# Binder design against a Streptococcus YokE-like PH domain-containing protein

The target was a YokE-like PH domain-containing protein from Streptococcus.

Target sequence: MFLKYEEVIEFLKEKEIYSEDSKVIWATKRIGRSSTNAYFLLIFSSDRLIVIGVSAMGKPEEVLDVIEVADMERCEFKKKLLMGYQLTIETKESKSTTLHVNKAMVGTKWHKENFESIQGNNFDYVTFT

Starting minibinder: EFIIAFINGNILDVTIFIDGKQYKLIIKFDKPISDDTDIDLNVLSAKGDTILLQVVIEGKPKEITVDLKAGEKVTVSIKN

Predicted starting complex, target first:
Amino acid sequence: MFLKYEEVIEFLKEKEIYSEDSKVIWATKRIGRSSTNAYFLLIFSSDRLIVIGVSAMGKPEEVLDVIEVADMERCEFKKKLLMGYQLTIETKESKSTTLHVNKAMVGTKWHKENFESIQGNNFDYVTFT
Amino acid sequence: EFIIAFINGNILDVTIFIDGKQYKLIIKFDKPISDDTDIDLNVLSAKGDTILLQVVIEGKPKEITVDLKAGEKVTVSIKN
């Protein structure tokens, strides 16, 4: 079973954080020393970046952070040689988070479509290097 | 069950969630996979740590049986 885009949109609407300019992608972060990953949904919009936690059942579960663009110092995708992109998010309060994003997925075509939209300069605060 | 699968060159980096446990699998192909290749993944059965996985490539199914332990990364090779 793959996460359907409609399920993500319904979650965003239920939490009253959906906007029509939203672009949703998957991101990961490694937990400790194990091969276990934490999985996140990132919602890019013109005025904020929202971080959503995903449950052990693979469903959107919790709004972990809402980062206003006005508070952002850096939102940068850096191409890595072996494994997609490294995404670095830094705020004016010096909070920094690093995540990993792969462009192509099986069964989740909306991810690649949205990533390409973000890569195509739809959001002024996002840079690709 | 729930599947997250990333395509990277000739590999699929697959994570399967079953009963709140995360299983990691690398599927290596003998040929590169393009971004436009039609691939599907189906978990056909899961008993203990043994998973029967169907990989469908351009409508052609292949079945693999993999012994996976939660938290371990397993690499299997298949011919496409």

All structures and outcomes here were computed, not measured, and remain likely but unverified predictions.

## 1. p.Lys24Gln

Binder Lys24, on the third strand, grazed target Ser35, Asn37 and Tyr39. Predicted binding was essentially unchanged, and the starting design remained the running best. Gln24 also reached target Thr36, but only lightly, suggesting that the positive charge had contributed little.

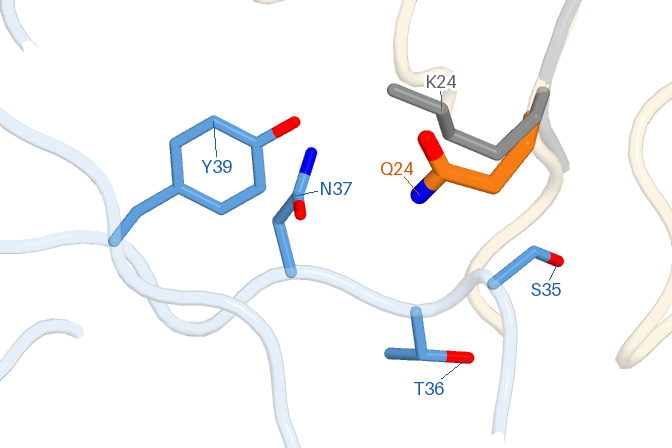
p.Lys24Gln beside target Ser35, Thr36, Asn37 and Tyr39, with the old side chain gray, the new one orange and target residues blue. Only one of the repeated predictions is pictured each time, with dashes for its possible hydrogen bonds; the text follows the consensus of the predictions, so the two can differ.

## 2. p.Leu12Ile + p.Lys24Gln + p.Ile51Phe + p.Lys79Asp

Binder Leu12 rested against target Val106, Lys24 lay at the interface's edge, and Ile51 and Lys79 had no lasting target contacts. The variant gave a predicted gain and became the running best.

Ile12 stayed against Val106. Binder Phe6 gained packing with target Trp26, and binder Asp35 a backbone hydrogen bond with target Lys112, while binder Gln22 lost a hydrogen bond and Leu41 loosened. Since p.Lys24Gln alone was neutral, the other mutations probably mattered, though none was isolated.

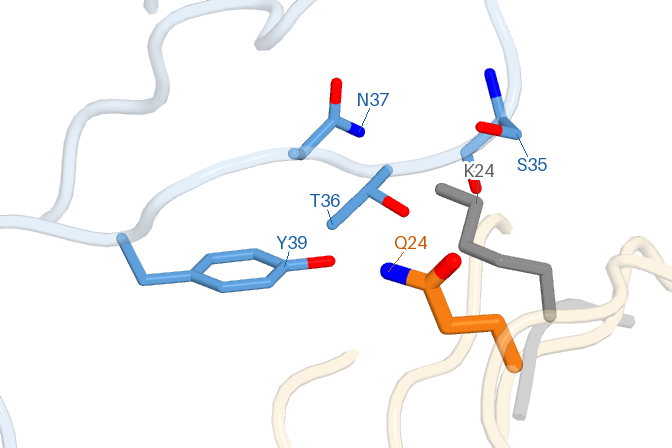
p.Lys24Gln with target Ser35, Thr36, Asn37 and Tyr39.

## 3. p.Ile7Val + p.Asp13Gln + p.Ile33Glu + p.Asp35Phe

Binder Ile7, on the first strand, paired backbones with target Ala104 and packed against Ala104, Met105 and Val106. Binder Asp35 hydrogen-bonded to target Lys112, while Asp13 and Ile33 made no persistent contact. The modelled interaction got much weaker.

The shorter Val7 no longer packed against Val106, Phe35 lost the Lys112 bond, and binder Lys73 came near the similarly charged target Arg30. Each could have contributed.

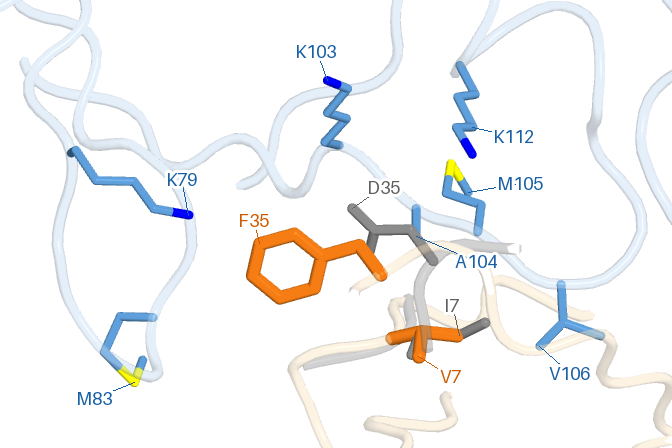
p.Ile7Val and p.Asp35Phe with target residues including Ala104, Met105, Val106 and Lys112.

## 4. p.Phe2Leu + p.Thr15Tyr

Binder Phe2 lay against target Phe2, Leu3, Gly58 and Lys59, and binder Thr15 both packed against and hydrogen-bonded to target Tyr39. The pair was predicted to impair binding.

Leu2 retained packing only with Leu3 and Gly58. Tyr15 shifted its hydrogen bond to target Asn37, and binder Gln22 bonded to Tyr39 instead. Reduced coverage by Leu2 or the bulk of Tyr15 may have been responsible.

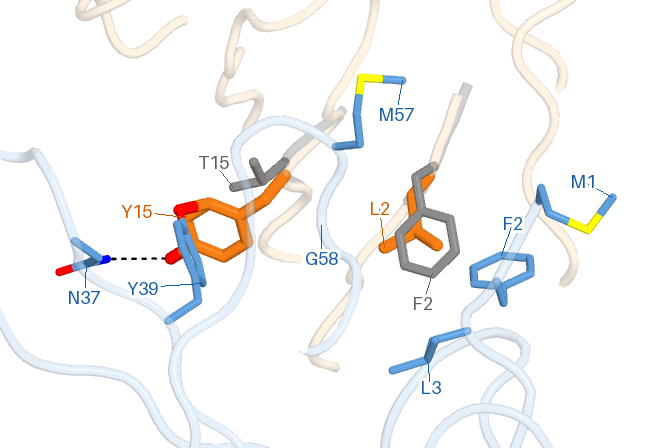
p.Phe2Leu and p.Thr15Tyr with target residues including Phe2, Leu3, Asn37, Tyr39 and Gly58.

## 5. p.Gln24Glu

Binder Gln24 skimmed target Ser35, Thr36, Asn37 and Tyr39. The mutation was computed to be neutral and was not kept. Glu24 packed against Thr36, and both it and binder Gln22 hydrogen-bonded to the Asn37 backbone. Such peripheral bonds may simply replace bonds to water, and charge appeared unimportant here.

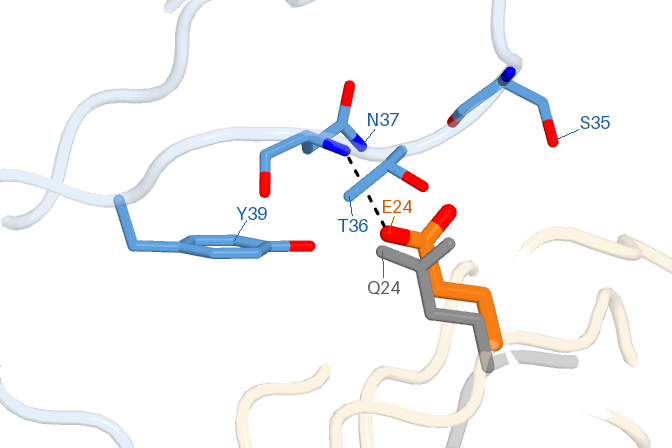
p.Gln24Glu with target Ser35, Thr36, Asn37 and Tyr39.

## 6. p.Leu41Trp

Binder Leu41, on the fourth strand, lightly touched target Phe2 and Val106. A large predicted loss followed, and the binder could no longer be placed reliably. The indole ring may have crowded the interface or the binder's own core.

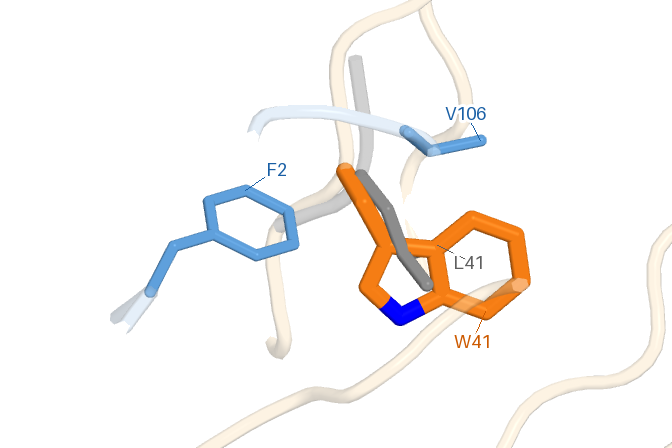
p.Leu41Trp with target Phe2 and Val106.

## 7. p.Ile7Met + p.Gln22Glu + p.Asp35Ala + p.Leu41Glu

Binder Ile7 gripped target Ala104 through Val106, and binder Asp35 bonded to target Lys112. Binder Gln22 just reached target Asn37, and Leu41 brushed target Phe2 and Val106. The combination was computed to be highly unfavorable, leaving the binding arrangement uncertain.

Placing charged Glu41 among nonpolar neighbours was one plausible cause, and losing the branched Ile7 another.

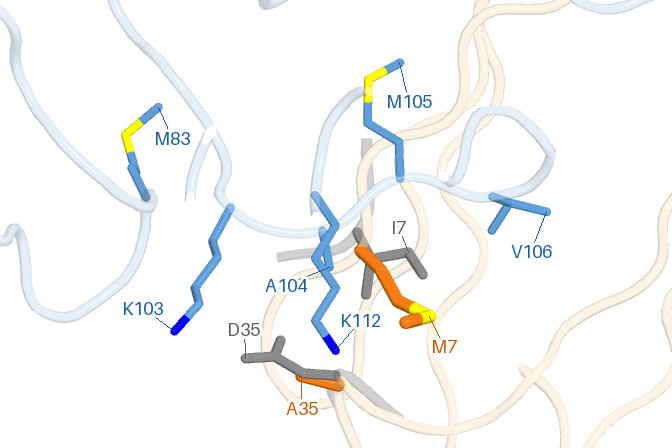
p.Ile7Met and p.Asp35Ala with target residues including Ala104, Met105, Val106 and Lys112.

## 8. p.Gln24Tyr

Binder Gln24 made only glancing contacts with target Ser35, Thr36, Asn37 and Tyr39. With tyrosine, the modelled interaction became far weaker and no dependable complex emerged. Lysine, glutamine and glutamate had all fitted, so the position probably suited flexible polar side chains better than a rigid ring.

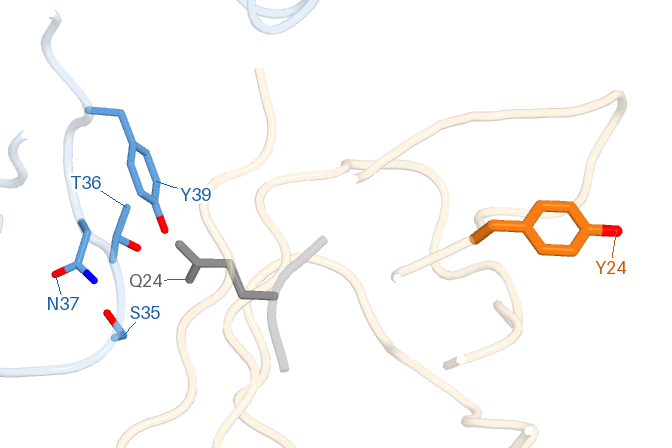
p.Gln24Tyr laid onto the earlier design's pose, with target Ser35, Thr36, Asn37 and Tyr39.

## 9. p.Ile11Phe

Binder Ile11, on the second strand, had no sustained contact with the target. The mutation was predicted to improve binding and joined the running best. Phe11 made no sustained contact either, so the interface did not explain the gain.

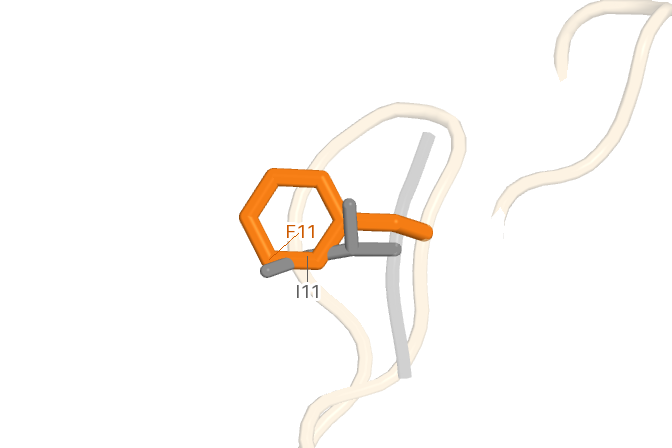
p.Ile11Phe, with no target residue close enough to be drawn.

## 10. p.Phe6Tyr + p.Asn8Asp

Binder Phe6 nestled among target Trp26, Thr28, Tyr39, Asn102 and Met105, while binder Asn8 grazed target Leu82, Met83 and Asn102. Together the mutations brought a large predicted loss.

Tyr6 lost the packing with Trp26, whereas Asp8 kept the same light contacts. Either an added hydroxyl in a snug site or a new charge beside nonpolar residues could have been costly.

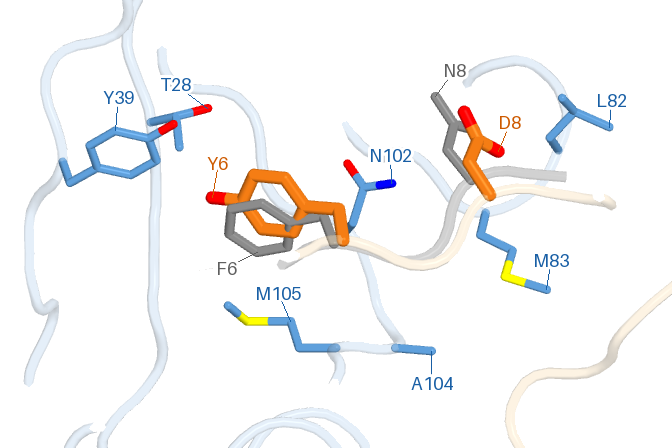
p.Phe6Tyr and p.Asn8Asp with target residues including Thr28, Tyr39, Leu82, Met83, Asn102 and Met105.

## 11. p.Phe2Asn + p.Ile7Val + p.Gly9Val + p.Phe17Arg

Binder Phe2 covered target Phe2, Leu3, Trp26, Met57 and Gly58, and binder Phe17 covered target Tyr39, Ala56 and Gly58. Binder Ile7 held target Ala104 through Val106, with Gly9 close to target Leu82 and Met83. The variant was predicted to impair binding severely, and its placement was unresolved.

Swapping two packing rings for polar side chains probably removed much hydrophobic contact, although either valine may have added to the loss.

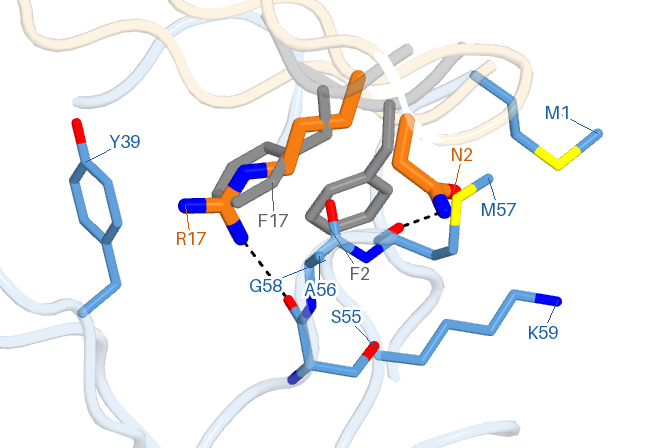
p.Phe2Asn and p.Phe17Arg with target residues including Met1, Tyr39, Ala56, Met57 and Gly58.

## 12. p.Glu1Tyr + p.Asn8Leu

Binder Glu1 hydrogen-bonded to the backbone of target Met1, and binder Asn8 sat loosely by target Leu82, Met83 and Asn102. The modelled interaction got weaker.

Tyr1 packed against Met1 without the hydrogen bond, and Leu8 against Met83. The added packing apparently did not make up for the polar groups removed from the two ends of the first strand.

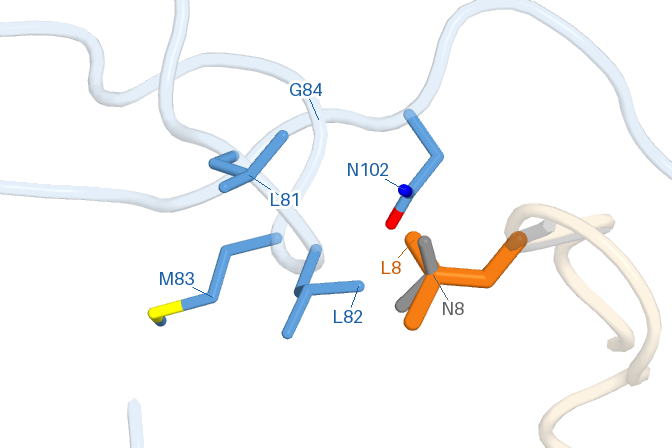
p.Asn8Leu with target Leu81, Leu82, Met83, Gly84 and Asn102.

## 13. p.Ser34Asn

Binder Ser34 lay in a loop without steady target contacts. The change was computed to be favorable and was carried into the running best.

Asn34 also stayed clear of the target, but binder Asp38 formed a salt bridge with target Lys109, and binder Glu1 paired backbones with target Met1. The effect was presumably indirect, perhaps through the loop's shape.

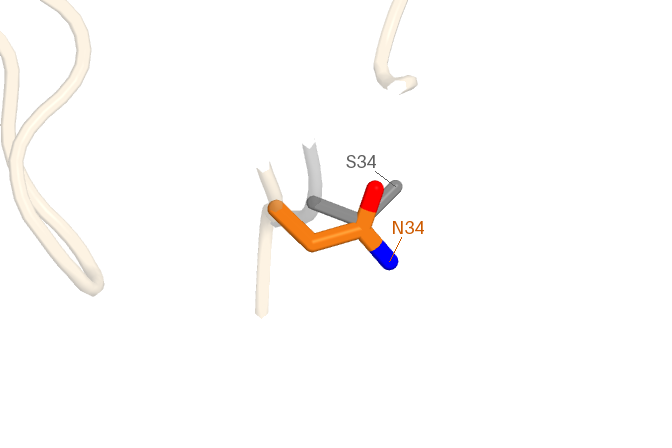
p.Ser34Asn, with no target residue near enough to be drawn.

## 14. p.Phe2Met + p.Gly20Leu

In the running best, binder Phe2 packed against target Met1, Met57, Gly58 and Lys59, and binder Gly20 lightly touched target Ala56 and Met57. The modelled interaction got stronger, making this variant the running best.

Met2 gave up Gly58 but added target Phe2 and Leu3, while Leu20 remained a light contact. Binder Phe17 lost its packing with Ala56, and the Asp38 salt bridge disappeared. Flexible methionine may have fitted the hydrophobic patch better, but its effect was not separated from that of Leu20.

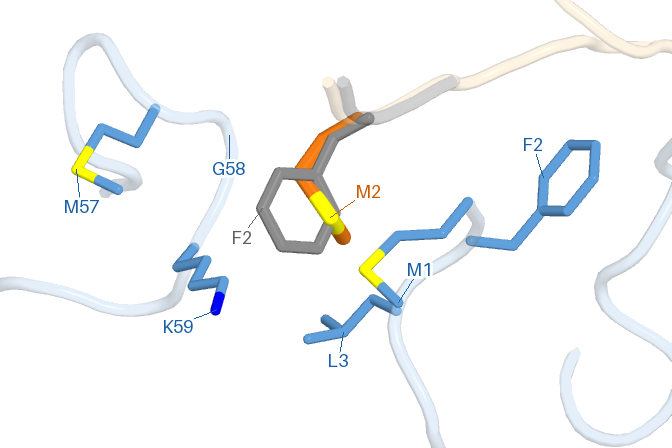
p.Phe2Met with target Met1, Phe2, Leu3, Met57, Gly58 and Lys59.

## 15. p.Ile7Leu

Binder Ile7 made backbone hydrogen bonds with target Asn102 and Ala104 and packed against Ala104, Met105 and Val106. The result was a predicted loss.

Leu7 kept both bonds but packed only against Ala104. Binder Asp35 traded its Ala104 packing for a salt bridge with target Lys112. Isoleucine's shape seemed important, since neither its isomer nor the shorter valine matched its coverage.

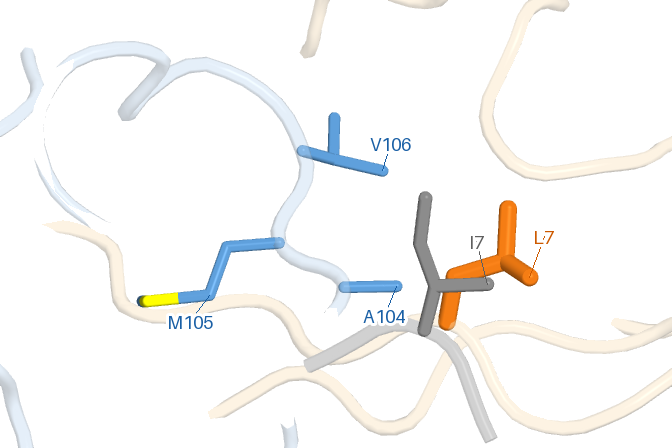
p.Ile7Leu with target Ala104, Met105 and Val106.

## 16. p.Met2Phe + p.Ile39Thr

Binder Met2 contacted target Met1, Phe2, Leu3, Met57 and Lys59, and binder Ile39 leaned on target Val106. The pair was computed to be strongly unfavorable, with no trustworthy arrangement on the target.

Phenylalanine had served at position 2 before, so suspicion fell on the smaller, polar Thr39 beside Val106. However, Phe2 had not previously been combined with Leu20, and neither mutation was tested alone.

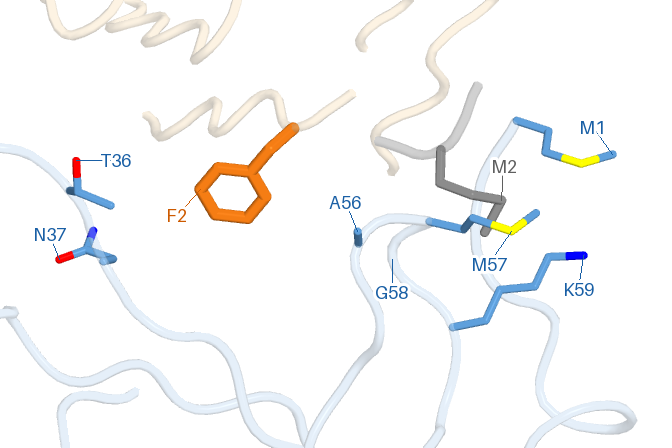
p.Met2Phe laid onto the earlier design's pose, with target residues including Met1, Met57, Gly58 and Lys59.

## The best design

Variant 14 was the best overall, with a confidently modelled interface and a large predicted gain over the start. It carried p.Phe2Met + p.Ile11Phe + p.Leu12Ile + p.Gly20Leu + p.Lys24Gln + p.Ser34Asn + p.Ile51Phe + p.Lys79Asp.

Final sequence: EMIIAFINGNFIDVTIFIDLKQYQLIIKFDKPINDDTDIDLNVLSAKGDTFLLQVVIEGKPKEITVDLKAGEKVTVSIDN

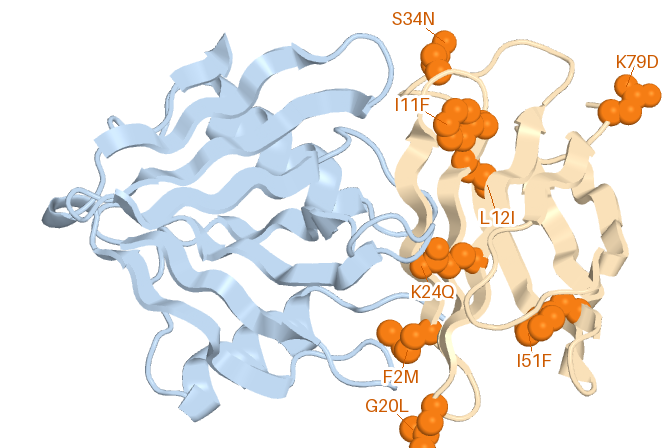
The final complex, with the target pale blue, the binder pale orange and side chains that differ from the start as orange spheres.

## What the predictions favored

The predictions favored a first binder strand that paired backbones with target Met1, Ala104 and Val106 and presented well-fitted hydrophobic side chains. Binder position 2 took methionine or phenylalanine near target Met57, Ile4 and Phe6 lay against target Trp26 and Tyr39, and Ile7 spanned target Ala104 through Val106. Binder Ala5, Ile12 and Ile39 also surrounded Val106, while Thr15 and Phe17 covered Tyr39.

Polar residues suited the rim: binder Glu1 and Asn8 bonded to the target backbone, Asp35 and Asp36 engaged target Lys112, and position 24 accepted a flexible polar side chain of any charge. Binder Phe11 and Asn34 helped without steady target contact.

The clearest things to avoid were leucine at binder position 7, tyrosine at 24 and tryptophan at 41. Polar replacements at hydrophobic positions 2, 6, 17, 39 and 41 also accompanied large predicted losses, though only in combination with other mutations.